# Mutating a helical minibinder against a Flavobacterium PrcB family protein

The target is a protease complex subunit PrcB family protein from Flavobacterium.

Target sequence: MKTLLLSLVIFISLSCSNTDDDNSKTTDIETPITPTLIGKSSISNPSTPLQNVLITNQLQWDSLLLSMNEVNNVSNGFTETNINFNNYDIVAAFRNPISNSGSSVDITNIVENQTQRLVTIQYLTNGFNANIAQPFHIVKIPKSSKPVIFQ

Starting minibinder, 67 residues: SMSEEELKKKLKKLLKAIRYLLIVIESFLEHVEKKGPGNVSEEKVKQFIEKSKELIEKIREAAEEVQ

Predicted complex (target, then binder):
Amino acid sequence: MKTLLLSLVIFISLSCSNTDDDNSKTTDIETPITPTLIGKSSISNPSTPLQNVLITNQLQWDSLLLSMNEVNNVSNGFTETNINFNNYDIVAAFRNPISNSGSSVDITNIVENQTQRLVTIQYLTNGFNANIAQPFHIVKIPKSSKPVIFQ
Amino acid sequence: SMSEEELKKKLKKLLKAIRYLLIVIESFLEHVEKKGPGNVSEEKVKQFIEKSKELIEKIREAAEEVQ
Repeated sequence: MKTLLLSLVIFISLSCSNTDDDNSKTTDIETPITPTLIGKSSISNPSTPLQNVLITNQLQWDSLLLSMNEVNNVSNGFTETNINFNNYDIVAAFRNPISNSGSSVDITNIVENQTQRLVTIQYLTNGFNANIAQPFHIVKIPKSSKPVIFQ
Repeated sequence: SMSEEELKKKLKKLLKAIRYLLIVIESFLEHVEKKGPGNVSEEKVKQFIEKSKELIEKIREAAEEVQ
């Protein structure tokens, strides 16, 4: 009898724990962030698919470039590769590899609130062909201590 | 007999070929859904068939190497 009542209370208590997310109901002012383009293209025949990432230092940037350039020298098409990480962070968006060469991943909006930088991503799928590629969209934004959330 | 390192390399090769075939199939199915079956060009169907056959053969070869 005690164990059945305790189990029911625990179940009800877990359902109520979602109320703590109500702290997000406070008004957060969102400030637009204007990104600067570094590169927007695709990786042909990727070995290991890459994932969305925030790059905050040179070591992370060098590692991403090494991975992106594994098959082809993709970074040759970048607007810049020497980034001052005292003043900037890099946001790199990827979508899953697809069998077409005309599709993209688009960073459509970046905003900052009191706690986070929110990066909105959209996928544009355009047809089919036998060329397997992983689309990417890479930008730099002003340096901040706030984490990035991809949405 | 095959070493653990050799087996890992052969398994990665097999998994890559399977992943690529799934990408081709998924992308083609999305294209057919978007266009409608009667509106898919003969050229796209041929590309799908040729690429799928290529990848199926790579999977067969890679699976035999793990055997």

The site is made of target loops: one carries N45, P46, S47 and P49, another runs from P97 to S99, and a third stretch spans T125 to I132. The binder faces them with two helices.

Every structure here is computed, and every effect on binding is a judgment drawn from a predicted interface, with nothing measured. Each mutant is made from, and compared with, the best design so far, called the parent sequence.

## 1. Y20W

Binder Y20, on helix 1, hydrogen-bonds to the backbone of target N45 and P46 and rests against target N45 and I132. With Y20W, the prediction is that the binder may well hold the target less avidly.

The tryptophan touches target P46 and I132, but the backbone bonds are gone, and binder Q47 loses contact with target N129. The tyrosine hydroxyl probably provides an anchor that a larger ring cannot replace. Y20 stays.

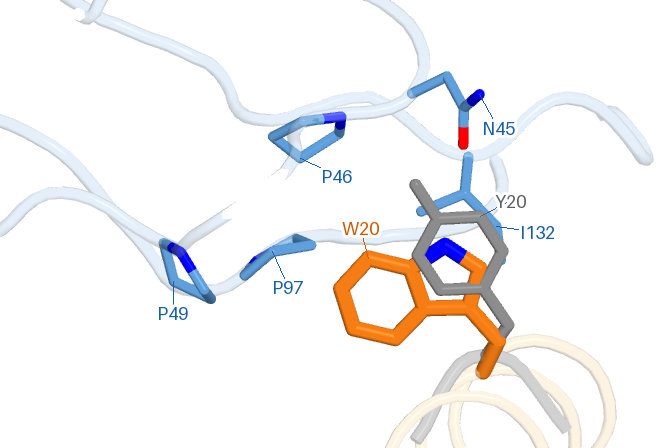
Y20W, with the old side chain in gray, the new one in orange, and target N45, P46, P49, P97 and I132 in blue. Only one of the repeated predictions is pictured each time, with dashes for its possible hydrogen bonds; a bond that most other predictions lack is treated as absent in the text.

## 2. V24Y

Binder V24, on helix 1, sits against target F128 and I132. In the model, V24Y seems to hurt binding badly.

The mutant cannot be placed reliably on the target, so its contacts are unknown. A plausible reading is that tyrosine is far too large for the space valine fills. The mutation is dropped.

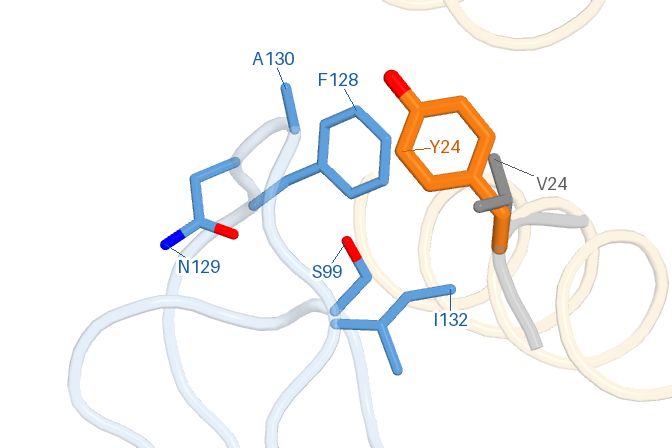
V24Y, shown with target S99, F128, N129, A130 and I132.

## 3. K16V

Binder K16, on helix 1, only grazes target P46 and S47. Carrying K16V, the binder is predicted to bind about as before.

The valine just brushes target S47, and binder Y20 gains a packing contact with target P46. Neither side chain at position 16 appears to contribute much in this setting, and the parent sequence keeps its lysine.

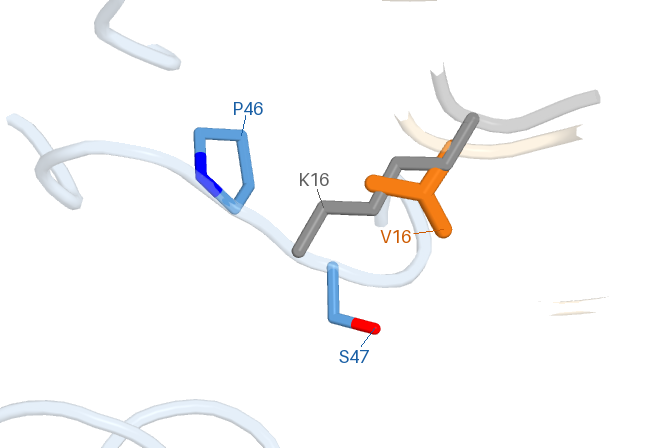
K16V, shown with target P46 and S47.

## 4. R19K

Binder R19, on helix 1, donates a hydrogen bond to the backbone of target S47. Modelled engagement of the target wanes with R19K.

The lysine finds no lasting partner. Binder S27 also loses its bond to the target S99 backbone, and binder Q47 its contact with target N129. Since the charge is conserved, the likely loss is arginine's reach and broad, flat end group. The mutation is set aside.

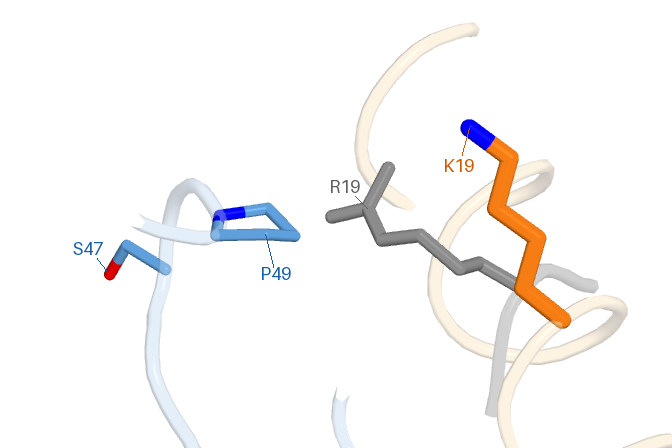
R19K, shown with target S47 and P49.

## 5. K44W

Binder K44, on helix 2, lies along target F128 and hydrogen-bonds to its backbone. K44W is of note because it is predicted to impair binding.

The tryptophan keeps both the packing and the hydrogen bond, so the contacts do not explain the decline. K44 stays.

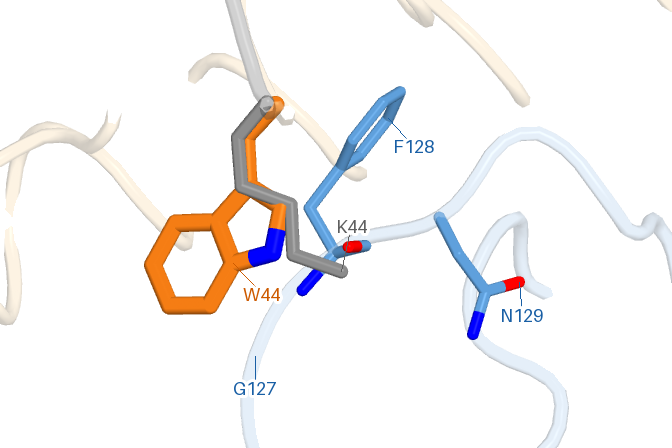
K44W, shown with target G127, F128 and N129.

## 6. V24I

Binder V24 contacts target F128 and I132, and this mutation lengthens it by one carbon. With V24I, the modelled binder may well bind less avidly.

The isoleucine touches target A130 and I132 and no longer meets F128. Taken with V24Y, this suggests a closely fitted space in which even a little extra bulk disturbs the packing. Valine is retained.

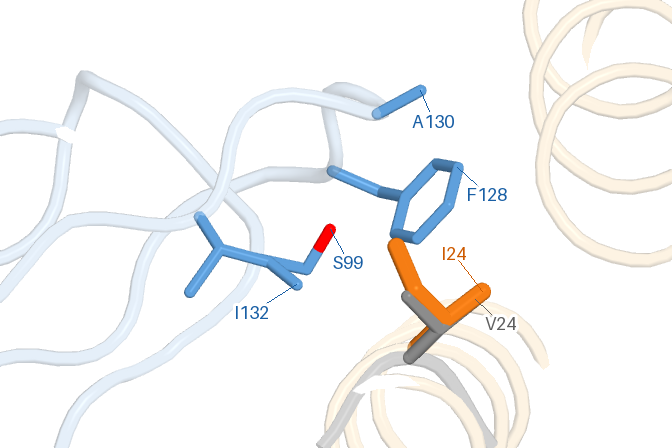
V24I, shown with target S99, F128, A130 and I132.

## 7. I23V

Binder I23, on helix 1, nestles against target P97, I98, S99 and I132. I23V seems not to matter for predicted binding.

The shorter side chain gives up target I132 but still covers P97 to S99. A compact, branched hydrophobic group on that loop appears to be enough. With nothing gained, the parent sequence keeps I23.

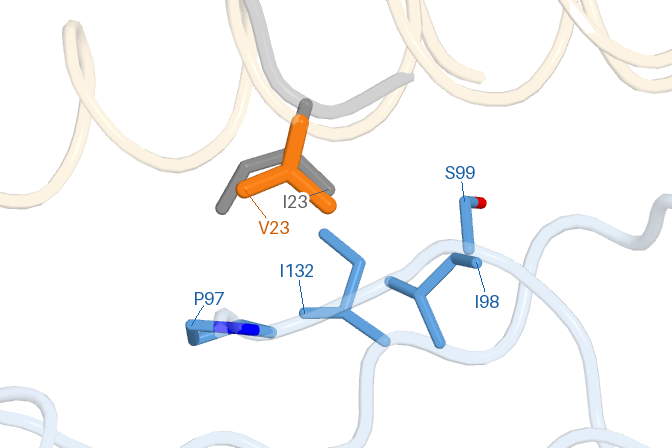
I23V, shown with target P97, I98, S99 and I132.

## 8. K51E

Binder K51, on helix 2, leans on target A130. With the charge reversed by K51E, the binder is expected to bind far less readily.

No dependable arrangement of the complex emerges. Glutamate offers less aliphatic surface, and its negative charge may sit poorly near the loop's backbone carbonyls, but the lysine's modest contact does not account for so large an effect. K51 stays.

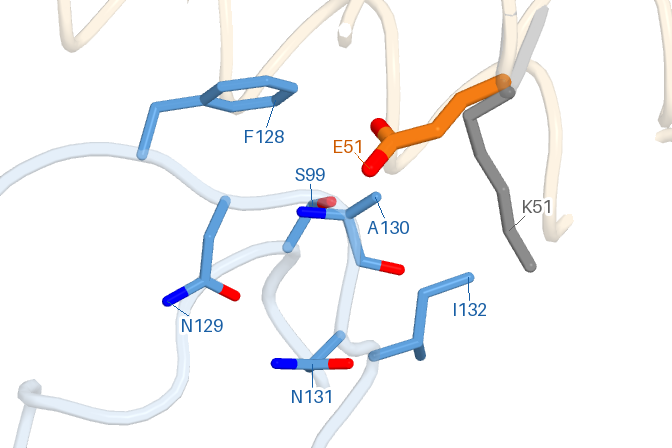
K51E, with the mutant laid onto the earlier design's pose beside target S99 and F128 to I132.

## 9. H31Y

Binder H31, on helix 1, lies against target G127 and F128. Computed engagement of the target intensifies with H31Y.

The tyrosine touches the same target residues, so no new partner explains the gain. Its larger, less polar ring may cover the glycine backbone and neighboring phenylalanine more fully. H31Y enters the parent sequence.

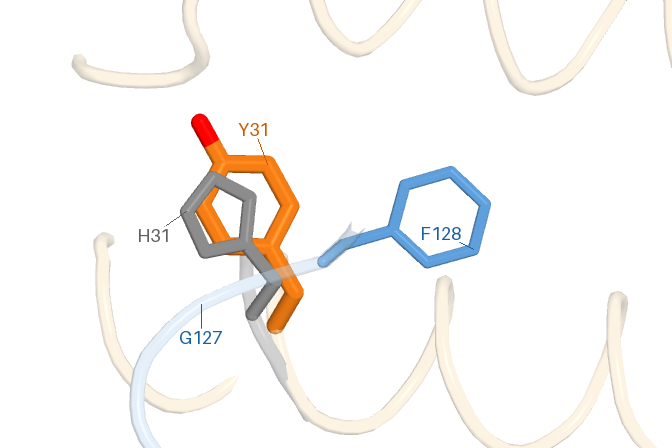
H31Y, shown with target G127 and F128.

## 10. I23M

Binder I23 bridges target P97, I98 and S99 on one loop and I132 on another. I23M merits attention because it sharply impairs predicted binding.

The methionine keeps target P97, I98 and I132 but leaves S99, to which binder S27 gains a hydrogen bond. Binder R19 loses its hold on target S47 and P49, and binder Y20 its bond to the target N45 backbone. Since valine is tolerated here, the longer, unbranched chain probably shifts how helix 1 sits. The mutation is dropped.

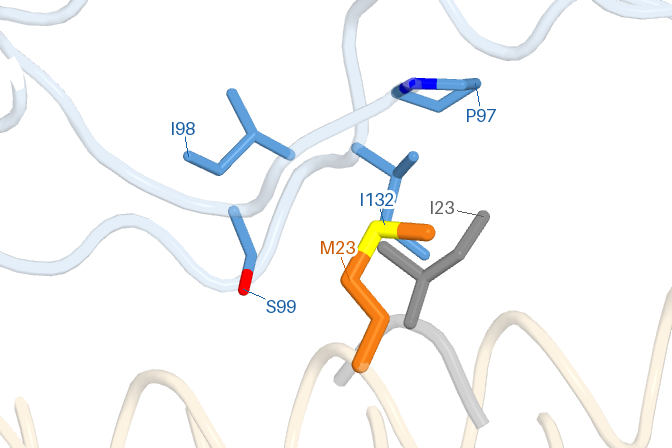
I23M, shown with target P97, I98, S99 and I132.

## 11. R19W

In the current parent sequence, binder R19 bonds to the target S47 backbone and also touches target P49. With R19W, the binder may well bind more avidly, according to the prediction.

The tryptophan gives up that bond but spreads across target P46, S47, P49 and P97, while binder K16 gains a hydrogen bond to target S47. Proline rings stack well on aromatic faces. A preference for a broad, flat group would also explain why lysine fares worse than arginine. R19W joins H31Y in the parent sequence.

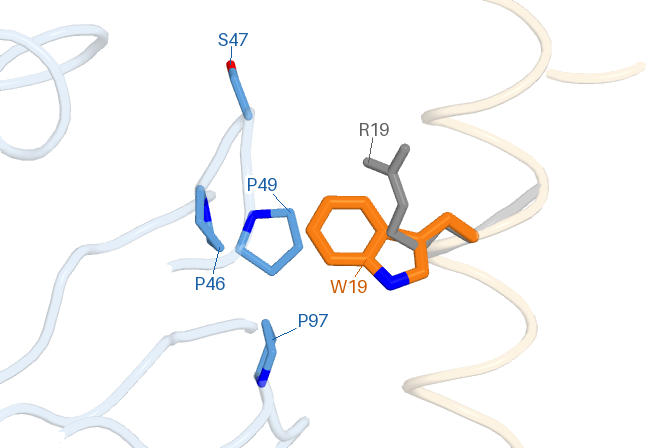
R19W, with the old binder laid onto the new pose beside target P46, S47, P49 and P97.

## 12. Y20W

Binder Y20, now next to W19, still bonds to the backbone of target N45 and P46 and contacts target N45 and I132. On this background, Y20W seems to hurt modelled binding severely.

W20 hydrogen-bonds to target N45 and touches target P46 and I132, but tyrosine's backbone bonds are missing again. Binder W19 also comes away from target P46 and S47, and binder K16 loses its bond to target S47. Adjacent tryptophans may crowd each other on this loop, which would explain a heavier penalty than in mutant 1. Y20 stays.

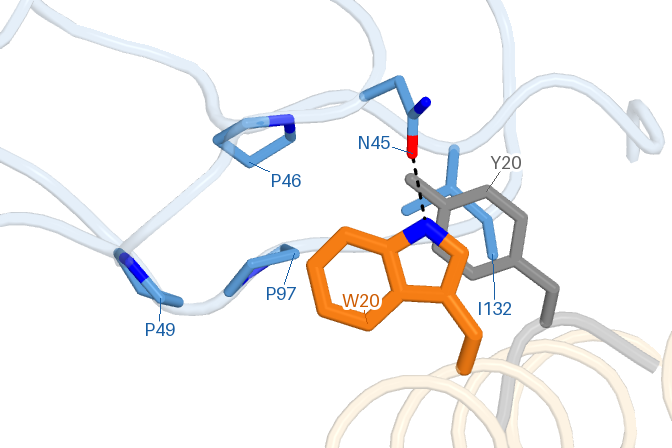
Y20W, shown with target N45, P46, P49, P97 and I132.

## 13. Q47N

Binder Q47, on helix 2, rests on target N129 and bonds to the target A130 backbone. Carrying Q47N, the binder is predicted to bind less readily.

The asparagine only skims target F128 and A130. Binder S27 gains hydrogen bonds to target S99 and N100, but binder W19 loses target P46 and S47, and binder I23 loses target S99. The amide, now on a shorter stem, probably cannot reach its partner, and the interface appears to settle differently. Q47 is retained.

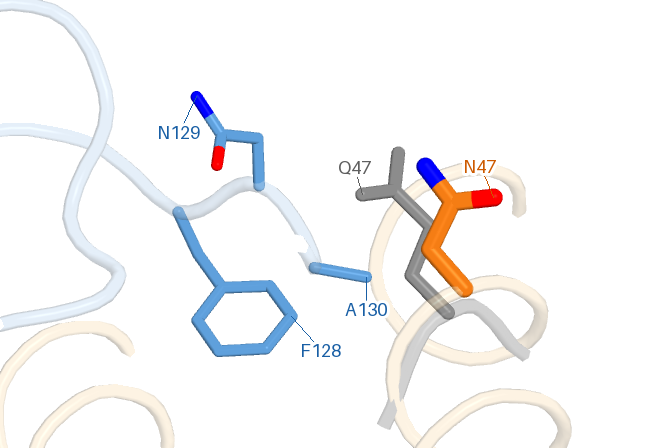
Q47N, shown with target F128, N129 and A130.

## 14. E64K

Binder E64, on helix 2, makes no persistent contact with the target. Predicted engagement is essentially unchanged by E64K.

The lysine finds no partner on the target either, so the position is probably too remote for its charge to matter. The mutation is not carried forward.

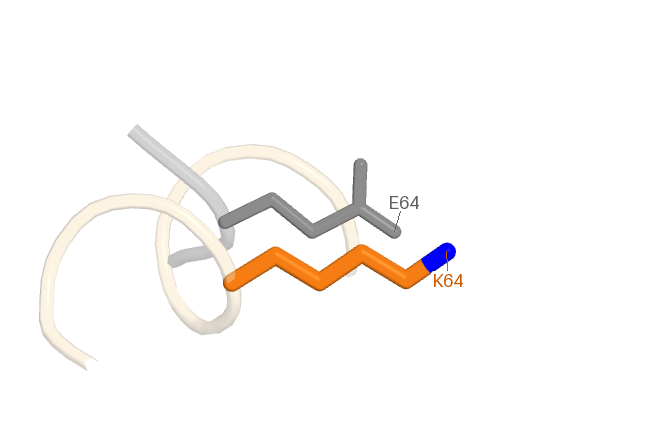
E64K, with no target residue close enough to be drawn.

## 15. R60E

Binder R60, also on helix 2, has no regular partner on the target. The point to note about R60E is that it hardly moves computed binding.

The glutamate likewise stays clear of the target. The contrast with K51E suggests that the penalty there is local and has little to do with the binder's net charge. R60 stays.

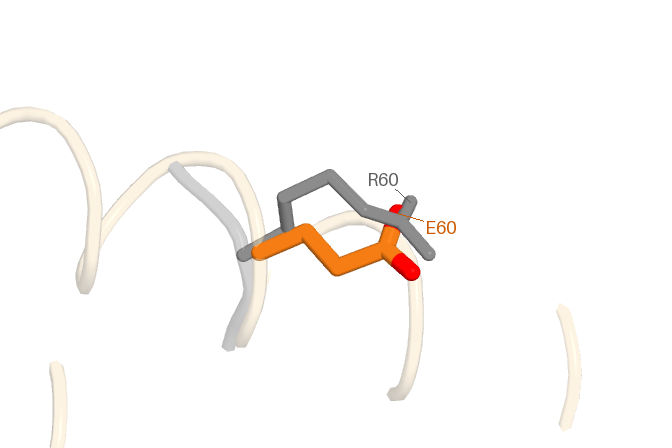
R60E, with no target residue near enough to show.

## 16. Y31A

Binder Y31, introduced in mutant 9, covers target G127 and F128. With Y31A, the modelled binder may well bind less avidly.

The alanine still touches target G127 but not F128. Tyrosine thus outperforms both histidine and alanine, which supports the inference that a large ring against target F128 is useful here. Y31 stays.

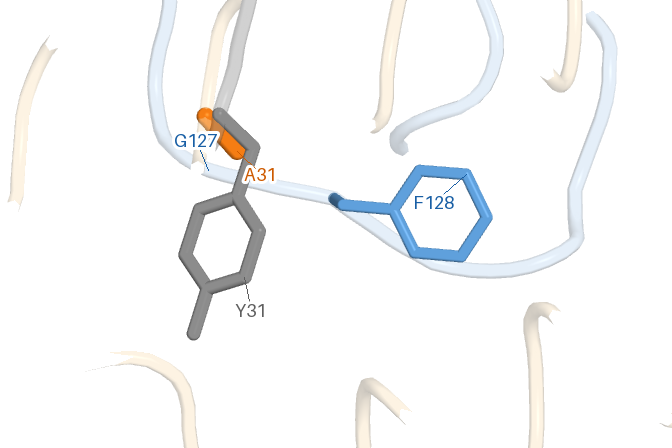
Y31A, shown with target G127 and F128.

## The final design

The best design is mutant 11, which carries R19W+H31Y relative to the start. It is predicted to bind far better than the starting design, and its interface is modelled with confidence.

Final sequence: SMSEEELKKKLKKLLKAIWYLLIVIESFLEYVEKKGPGNVSEEKVKQFIEKSKELIEKIREAAEEVQ

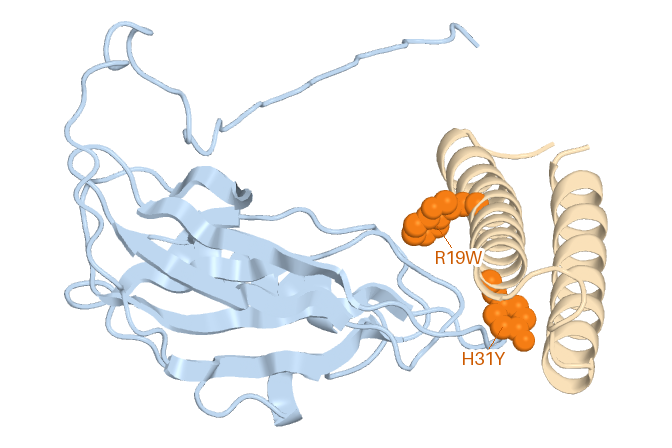
The whole final complex, with the target in pale blue, the binder in pale orange and the R19W+H31Y side chains as orange spheres.

## What this target wants from a binder

The predictions favor broad aromatic side chains toward both ends of the helix 1 contact face: tryptophan at binder position 19, against target prolines P46, P49 and P97, and tyrosine at 31, over target G127 and F128. Between them they favor compact, branched hydrophobic residues, with isoleucine or valine at 23 on the target's P97 to S99 loop and valine at 24 against target F128 and I132. Binder F28 and F48 also flank target F128, though neither is tested here.

They also favor polar groups that reach the backbone of the target loops, notably tyrosine at binder position 20 for target N45 and P46, and glutamine at 47 for target A130. Binder S27, also untested, bonds to target S99 in the same way. Along target F128 to A130, lysine is preferred to tryptophan at binder position 44 and strongly preferred to glutamate at 51.

The changes to avoid, on these predictions, are extra bulk at binder position 24, methionine at 23, tryptophan at 20 or 44, lysine at 19, a shortened side chain at 31 or 47, and glutamate at 51. Charge reversals at 60 and 64, away from the interface, are expected to make little difference.